The target is a BrnT family toxin from Alphaproteobacteria, shown here as a sequence that may be only one domain of it.

Target sequence: MAEWDREKNRSNQAKHGVAFEDFERFNWEFAACFDIQCVDGEEREVWIGPIDDTLHVAVLTMRDDIERLISLRRATSREVELWRREF

Starting binder, a nanobody: EVQLVESGGGLVQAGDSLRLSCTASGRTISNAIMAWFRQAPGKEREFVSVIWTIIGRTDYADSVRGRFSISADSAKNTVYLQMNSLKPEDTAVYYCAVRLGYFSAGYYRVSAYAHWGQGTQVTVSS

Residues are numbered sequentially along each chain shown, not by an antibody scheme. Every structure and outcome below is computed by a prediction model, not measured, and real binding may differ.

Trial 1 makes four swaps in the starting design: R27Y and I33T in CDR1, R57K in CDR2 and F103M in CDR3. The combination is predicted to be damaging, so the starting design stays the running best. Before the swaps, the binder's Arg27 hydrogen-bonds to the backbone of the target's Glu29, Ile33 packs against Trp47, Arg57 packs on Ile36 and forms a salt bridge with Glu43, and Phe103 covers Glu45, Leu60, Met62 and Glu67 while its backbone hydrogen-bonds to Glu67. The model settles on no reliable pose for the variant, so its new contacts cannot be read. Replacing greasy Ile33 with smaller, polar threonine may contribute, but the four effects cannot be separated.

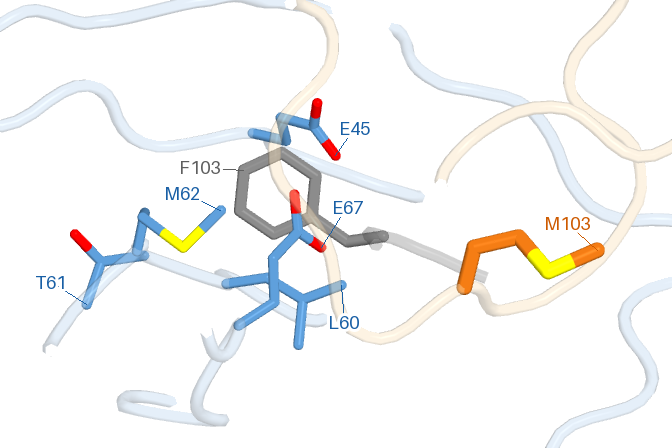
Close-up of F103M, with the old side chain in gray, the new one in orange and the target's Glu45, Leu60, Thr61, Met62 and Glu67 in blue. The close-ups each come from a single predicted structure, whose polar contacts are dashed; the text follows the consensus of the predictions, so the two can differ.

Trial 2 tests Y102F alone, in CDR3 of the starting design. It is a far poorer predicted binder, and the swap is dropped. Tyr102 packs on the target's Met1 and Trp28, and phenylalanine differs from it only by lacking the hydroxyl group. Those packing contacts don't explain so large a loss, and the variant has no trustworthy pose to consult.

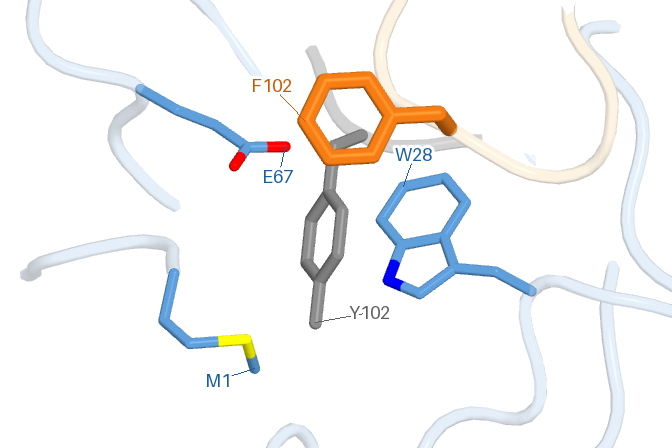
Close-up of Y102F beside the target's Met1, Trp28 and Glu67.

Trial 3 makes one CDR3 swap in the starting design, Y107R. The modelled interaction gets stronger, and Arg107 is carried forward in a new running best. Tyr107 has no lasting contact with the target, whereas Arg107 forms salt bridges with the target's Glu43 and Glu45. The likely reason is charge: a positive side chain now meets two negative ones. Elsewhere, the binder's Trp52 gains packing on Glu45, while Ser30 loses its hydrogen bond to Glu86.

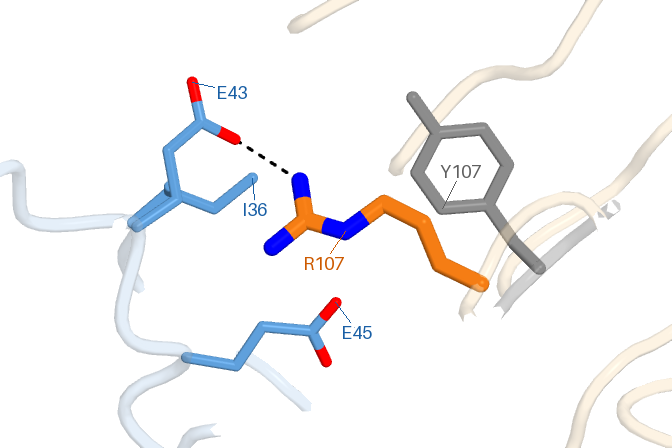
Close-up of Y107R with the target's Ile36, Glu43 and Glu45.

Trial 4 adds four swaps to the running best: N31T in CDR1, W52Y in CDR2, and Y102F and S104A in CDR3. Together they are predicted to boost binding, and all four are kept. Asn31 gives up a hydrogen bond to the backbone of the target's Glu86, but Thr31 packs on Glu86 as well as Phe87. Tyr52 keeps all the contacts of Trp52: packing on Cys33, Ile36 and Glu45, and a hydrogen bond to Glu45. Position 104 makes only slight contact either way. The widest change is at 102, where tyrosine packs on Trp28 alone and phenylalanine also reaches Glu45, Leu60, Thr61, Met62 and Glu67. That broader, largely nonpolar contact may help, though no single swap can claim the gain. Y102F was damaging by itself in the starting design, so its effect seems to depend on its surroundings.

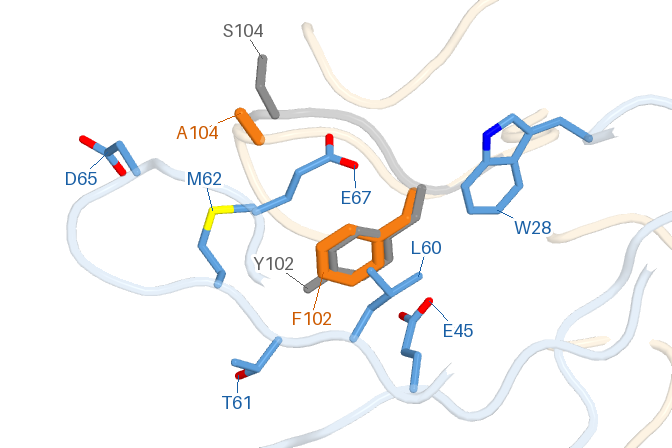
Close-up of Y102F and S104A with the target's Trp28, Glu45, Leu60, Thr61, Met62, Asp65 and Glu67.

Trial 5 tests R107Y in CDR3, restoring the starting residue within the running best. It is expected to be a weaker binder, so Arg107 stays. In this design Arg107 forms a salt bridge with the target's Glu43, and Tyr107 has no steady contact to replace it. Loss of that charge pairing is the probable cause, which agrees with the gain when arginine first arrived.

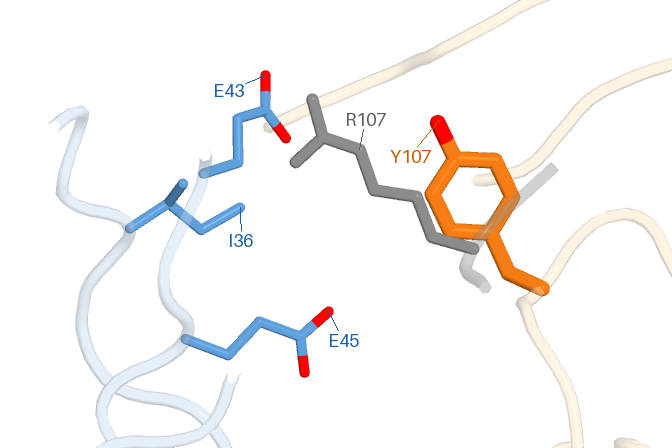
Close-up of R107Y with the target's Ile36, Glu43 and Glu45.

Trial 6 combines I54W and R57F in CDR2 with L100I and R107Y in CDR3. The group is predicted to be severely damaging, and none of it is adopted. In the running best, Ile54 packs on the target's Phe34 and Glu86, Arg57 packs on Ile36 and pairs with Glu43, Leu100 lightly touches Trp28 and Trp47, and Arg107 also pairs with Glu43. The model offers no dependable pose for the variant. R107Y is already a loss alone in this same design; the larger drop may reflect the removal of a second positive charge at 57, but the other swaps are not isolated.

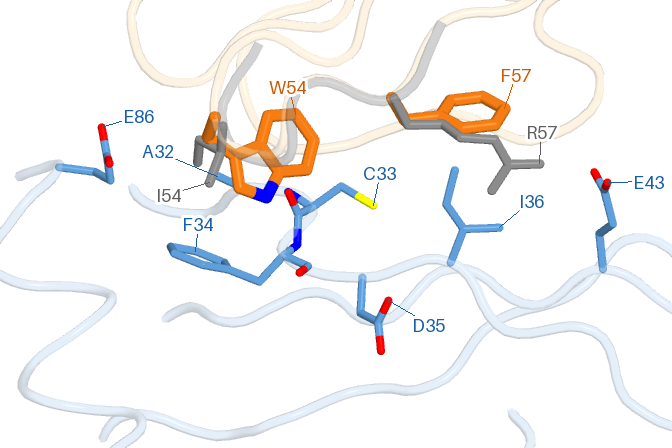
Close-up of I54W and R57F, with the variant laid onto the earlier design's pose, beside the target's Ala32, Cys33, Phe34, Asp35, Ile36, Glu43 and Glu86.

Trial 7 makes a single CDR2 swap, I54L. It is predicted to be advantageous, and Leu54 joins the running best. Isoleucine and leucine are both greasy and equal in size, differing only in where they branch. Both pack on the target's Phe34 and Glu86, so the listed contacts don't explain the gain. A better fit of the leucine shape is possible, but remains a guess.

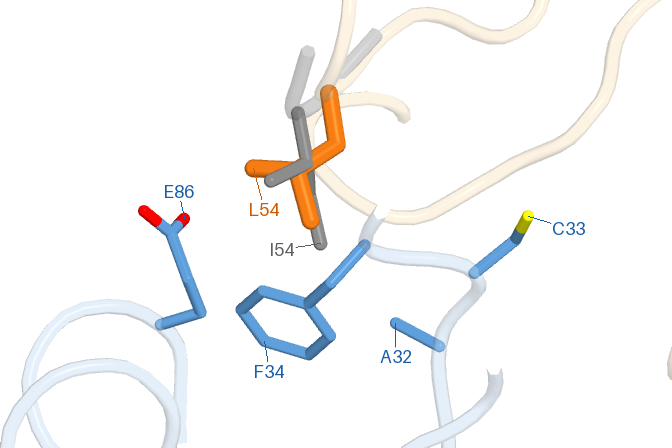
Close-up of I54L with the target's Ala32, Cys33, Phe34 and Glu86.

Trial 8 brings together T31R in CDR1, L54I in CDR2, and G101D and G106Y in CDR3. The modelled interaction gets much weaker, and the running best is unchanged. There, Thr31 packs on the target's Ala32, Glu86 and Phe87, and Leu54 on Phe34 and Glu86; Gly101 lies lightly against Trp28 and Trp47, and Gly106 against Met62. No believable pose emerges for the variant. L54I undoes a swap that helped by itself, but the size of the drop suggests that the others cost something too, perhaps because three small residues become much larger.

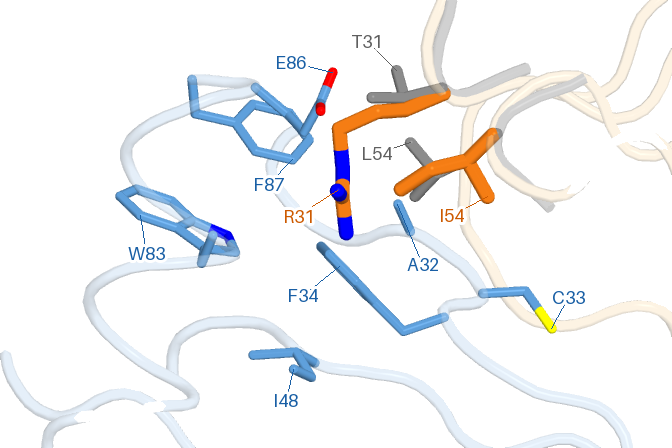
Close-up of L54I and T31R, with the variant laid onto the earlier design's pose, beside the target's Ala32, Cys33, Phe34, Ile48, Trp83, Glu86 and Phe87.

Trial 9 tries I33V in CDR1, Y52E in CDR2, and F102L and G106W in CDR3. This is a far poorer predicted binder, and all four swaps are left behind. In the running best, Ile33 packs on the target's Trp47, Tyr52 packs on Cys33, Ile36 and Glu45 with a hydrogen bond to Glu45, Phe102 spreads from Trp28 to Glu67, and Gly106 skims Met62. The variant's pose is too uncertain to interpret. One plausible problem is Y52E, which would set a negative side chain near the target's negative Glu45.

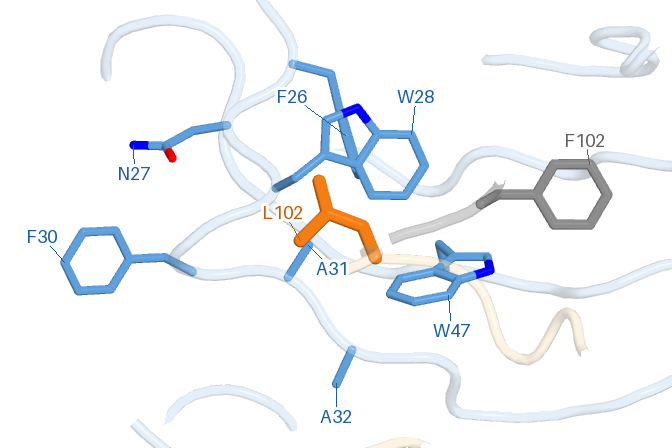
Close-up of F102L, with the variant laid onto the earlier design's pose, beside the target's Phe26, Asn27, Trp28, Phe30, Ala31, Ala32 and Trp47.

Trial 10 pairs L54F and I55S in CDR2 with F103K and A104I in CDR3. Together they are predicted to diminish binding greatly, and the running best holds. Here the new contacts can be read. Phe54 reaches more of the target than Leu54 did, adding Ala32, Leu82 and Trp83 to Phe34 and Glu86. Ser55, however, keeps only Phe34 and loses Asp35 and Ile36. Lys103 has only a faint contact with Glu67, and Ile104 packs on Glu67. Ser30 gains a hydrogen bond to Glu86, but Arg57 loses its salt bridge with Glu43. Small, polar Ser55 is probably a poor stand-in for greasy isoleucine, though it shares the blame with three other swaps.

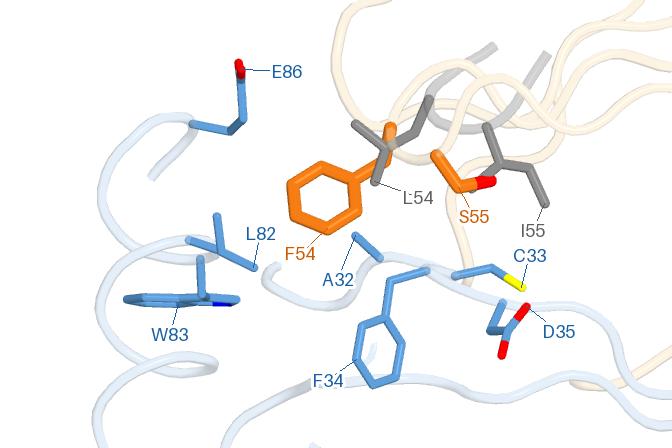
Close-up of L54F and I55S with the target's Ala32, Cys33, Phe34, Asp35, Leu82, Trp83 and Glu86.

Trial 11 tests T31S alone, in CDR1. It is expected to be a weaker binder, so threonine remains. Thr31 packs on the target's Ala32, Glu86 and Phe87; Ser31 still meets all three, but only lightly. Serine lacks threonine's methyl group, which may account for the thinner contact. A regained hydrogen bond from the binder's Arg27 to the backbone of Glu29 does not make up the difference.

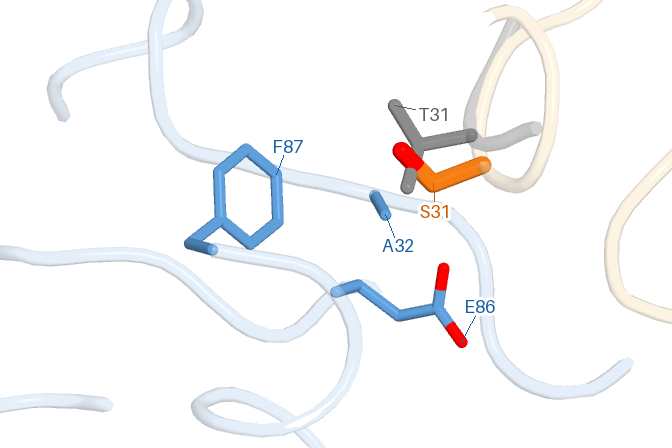
Close-up of T31S with the target's Ala32, Glu86 and Phe87.

Trial 12 combines Y52D and L54Y in CDR2 with G101F and R107M in CDR3. The set is predicted to be highly damaging, and nothing is carried forward. The running best has Tyr52 hydrogen-bonded to the target's Glu45, Leu54 on Phe34 and Glu86, Gly101 close to Trp28 and Trp47, and Arg107 bridging to Glu43 and Glu45. No firm pose is available for the variant. Y52D adds a negative charge and R107M removes a positive one, an unpromising shift beside those glutamates, although the swaps are not separated.

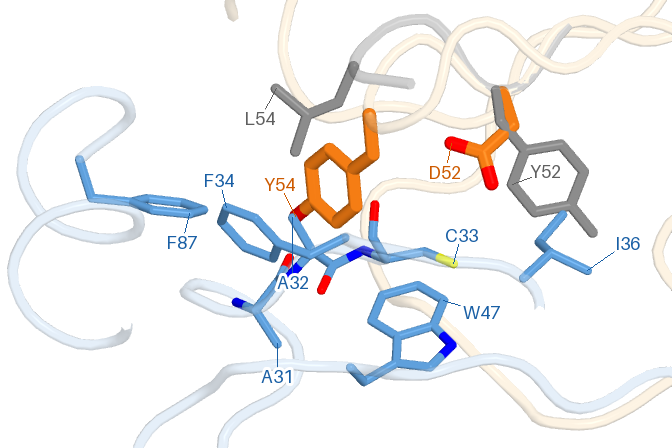
Close-up of L54Y and Y52D, with the variant laid onto the earlier design's pose, beside the target's Ala31, Ala32, Cys33, Phe34, Ile36, Trp47 and Phe87.

Trial 13 joins S30R in CDR1, Y52F and I55L in CDR2, and R99S in CDR3. The modelled interaction becomes much weaker, and the running best stands. Some contacts improve: Arg30 forms a salt bridge with the target's Glu86, Leu55 adds Cys33 to its packing, and Phe103 packs on Leu60 and Glu67. But Phe52 loses the hydrogen bond to Glu45, Ser99 loses the salt bridge to that same residue, and Phe102 lets go of Trp28, Glu45 and Leu60. Losing two polar partners for Glu45 may outweigh the gains.

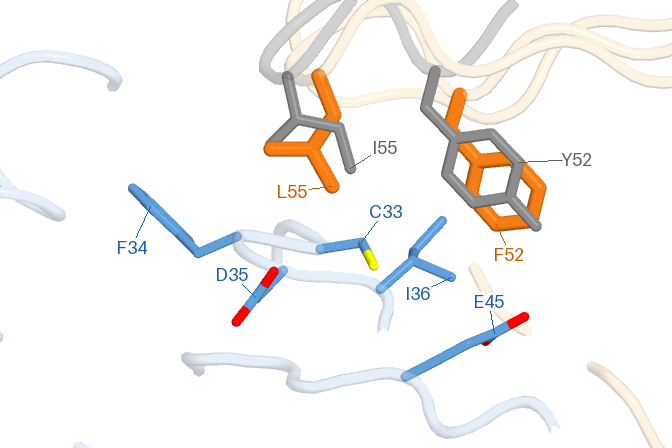
Close-up of I55L and Y52F with the target's Cys33, Phe34, Asp35, Ile36 and Glu45.

Trial 14 makes one CDR2 swap, I55V. It is a poorer predicted binder, and Ile55 is retained. Isoleucine packs on the target's Phe34, Asp35 and Ile36, while valine keeps only Phe34 and Ile36. Valine is one carbon smaller, so it probably fills this site less well.

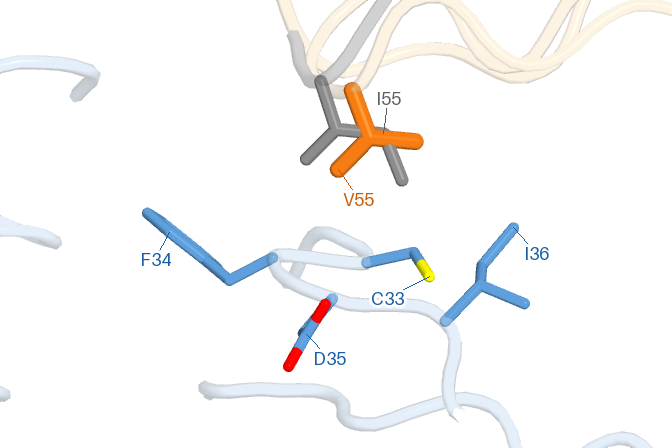
Close-up of I55V with the target's Cys33, Phe34, Asp35 and Ile36.

Trial 15 tests F102V alone, in CDR3. It is predicted to be tolerated, with binding about the same, so the running best keeps Phe102. Valine holds on to the target's Trp28 but gives up Glu45, Leu60, Thr61, Met62 and Glu67. Other contacts rearrange: Arg99 exchanges its salt bridge with Glu45 for one with Glu67, the backbones of Ala104 and Gly106 hydrogen-bond to those of Glu67 and Asp65, and Thr31 no longer packs on Glu86. The new polar contacts may offset the lost packing.

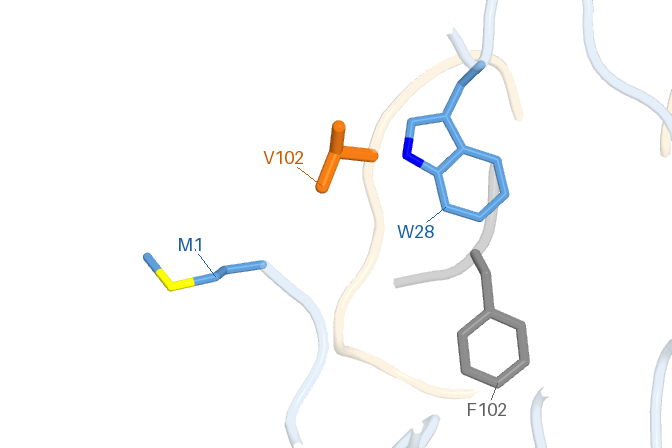
Close-up of F102V with the target's Met1 and Trp28, the old binder laid onto the new pose.

Trial 16 applies Y52K in CDR2 with F103S, A104E and R109K in CDR3. Binding is predicted to diminish sharply, and the four swaps are rejected. In the running best, Tyr52 packs on the target's Cys33, Ile36 and Glu45 and hydrogen-bonds to Glu45, Phe103 and Ala104 make light contacts around Met62 and Glu67, and Arg109 forms a salt bridge with Asp65. The variant yields no pose worth reading. A104E would bring a negative charge near Asp65 and Glu67, a likely but unproven source of trouble.

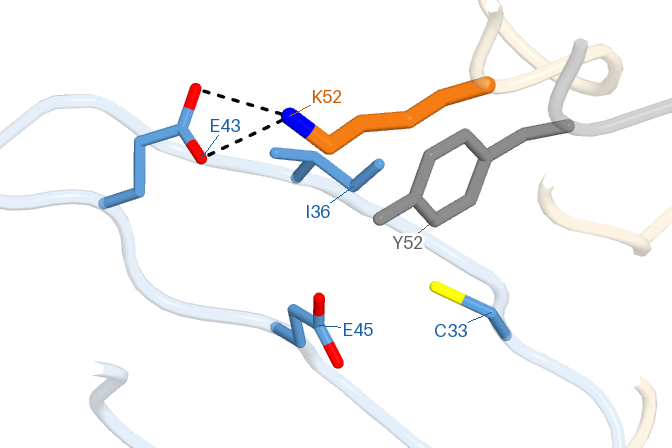
Close-up of Y52K with the target's Cys33, Ile36, Glu43 and Glu45.

The overall best is therefore the design reached in trial 7, carrying N31T, W52Y, I54L, Y102F, S104A and Y107R. It is predicted to bind far better than the starting design.

Final binder: EVQLVESGGGLVQAGDSLRLSCTASGRTISTAIMAWFRQAPGKEREFVSVIYTLIGRTDYADSVRGRFSISADSAKNTVYLQMNSLKPEDTAVYYCAVRLGFFAAGRYRVSAYAHWGQGTQVTVSS

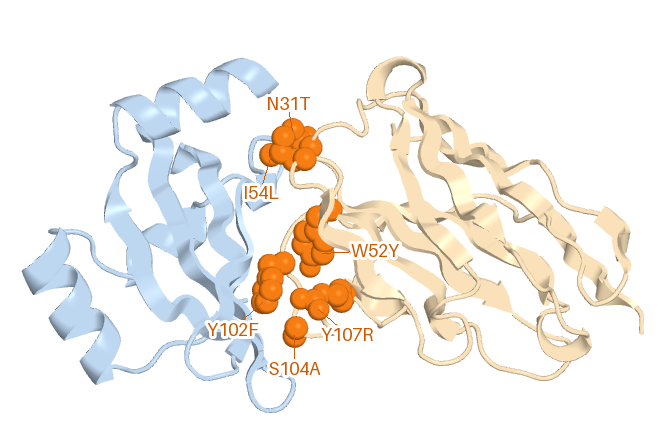
The whole final complex, with the target in pale blue, the binder in pale orange and the side chains that differ from the start as orange spheres.

What the predictions favor is a binder that answers this target's acidic patches with positive charge and its greasy strand with well-fitted nonpolar side chains. The clearest charge lesson is at 107, where arginine facing Glu43 and Glu45 beats tyrosine in both designs that test it. Arg57, Arg99 and Arg109 pair with Glu43, Glu45 and Asp65 and look worth keeping, though their replacements failed only in groups.

In CDR2, position 54 favors leucine over isoleucine, and 55 favors isoleucine over the smaller valine. Larger aromatics at 54, and serine or leucine at 55, appear only in losing groups. Tyrosine at 52 combines packing with a hydrogen bond to Glu45; acidic, lysine and phenylalanine replacements all lost, but never alone.

In CDR1, threonine at 31 is preferred to serine, and Ile33 suits Trp47, though that position was never tested by itself. Position 102 is more forgiving in the final design, where phenylalanine and valine come out about equal, yet the same phenylalanine was damaging in the starting design: a swap's value can depend on its surroundings. Finally, be wary of adding negative charge near the target's glutamates, or bulk at Gly101 and Gly106. Both appear only in losing combinations, so these are cautions, not rules.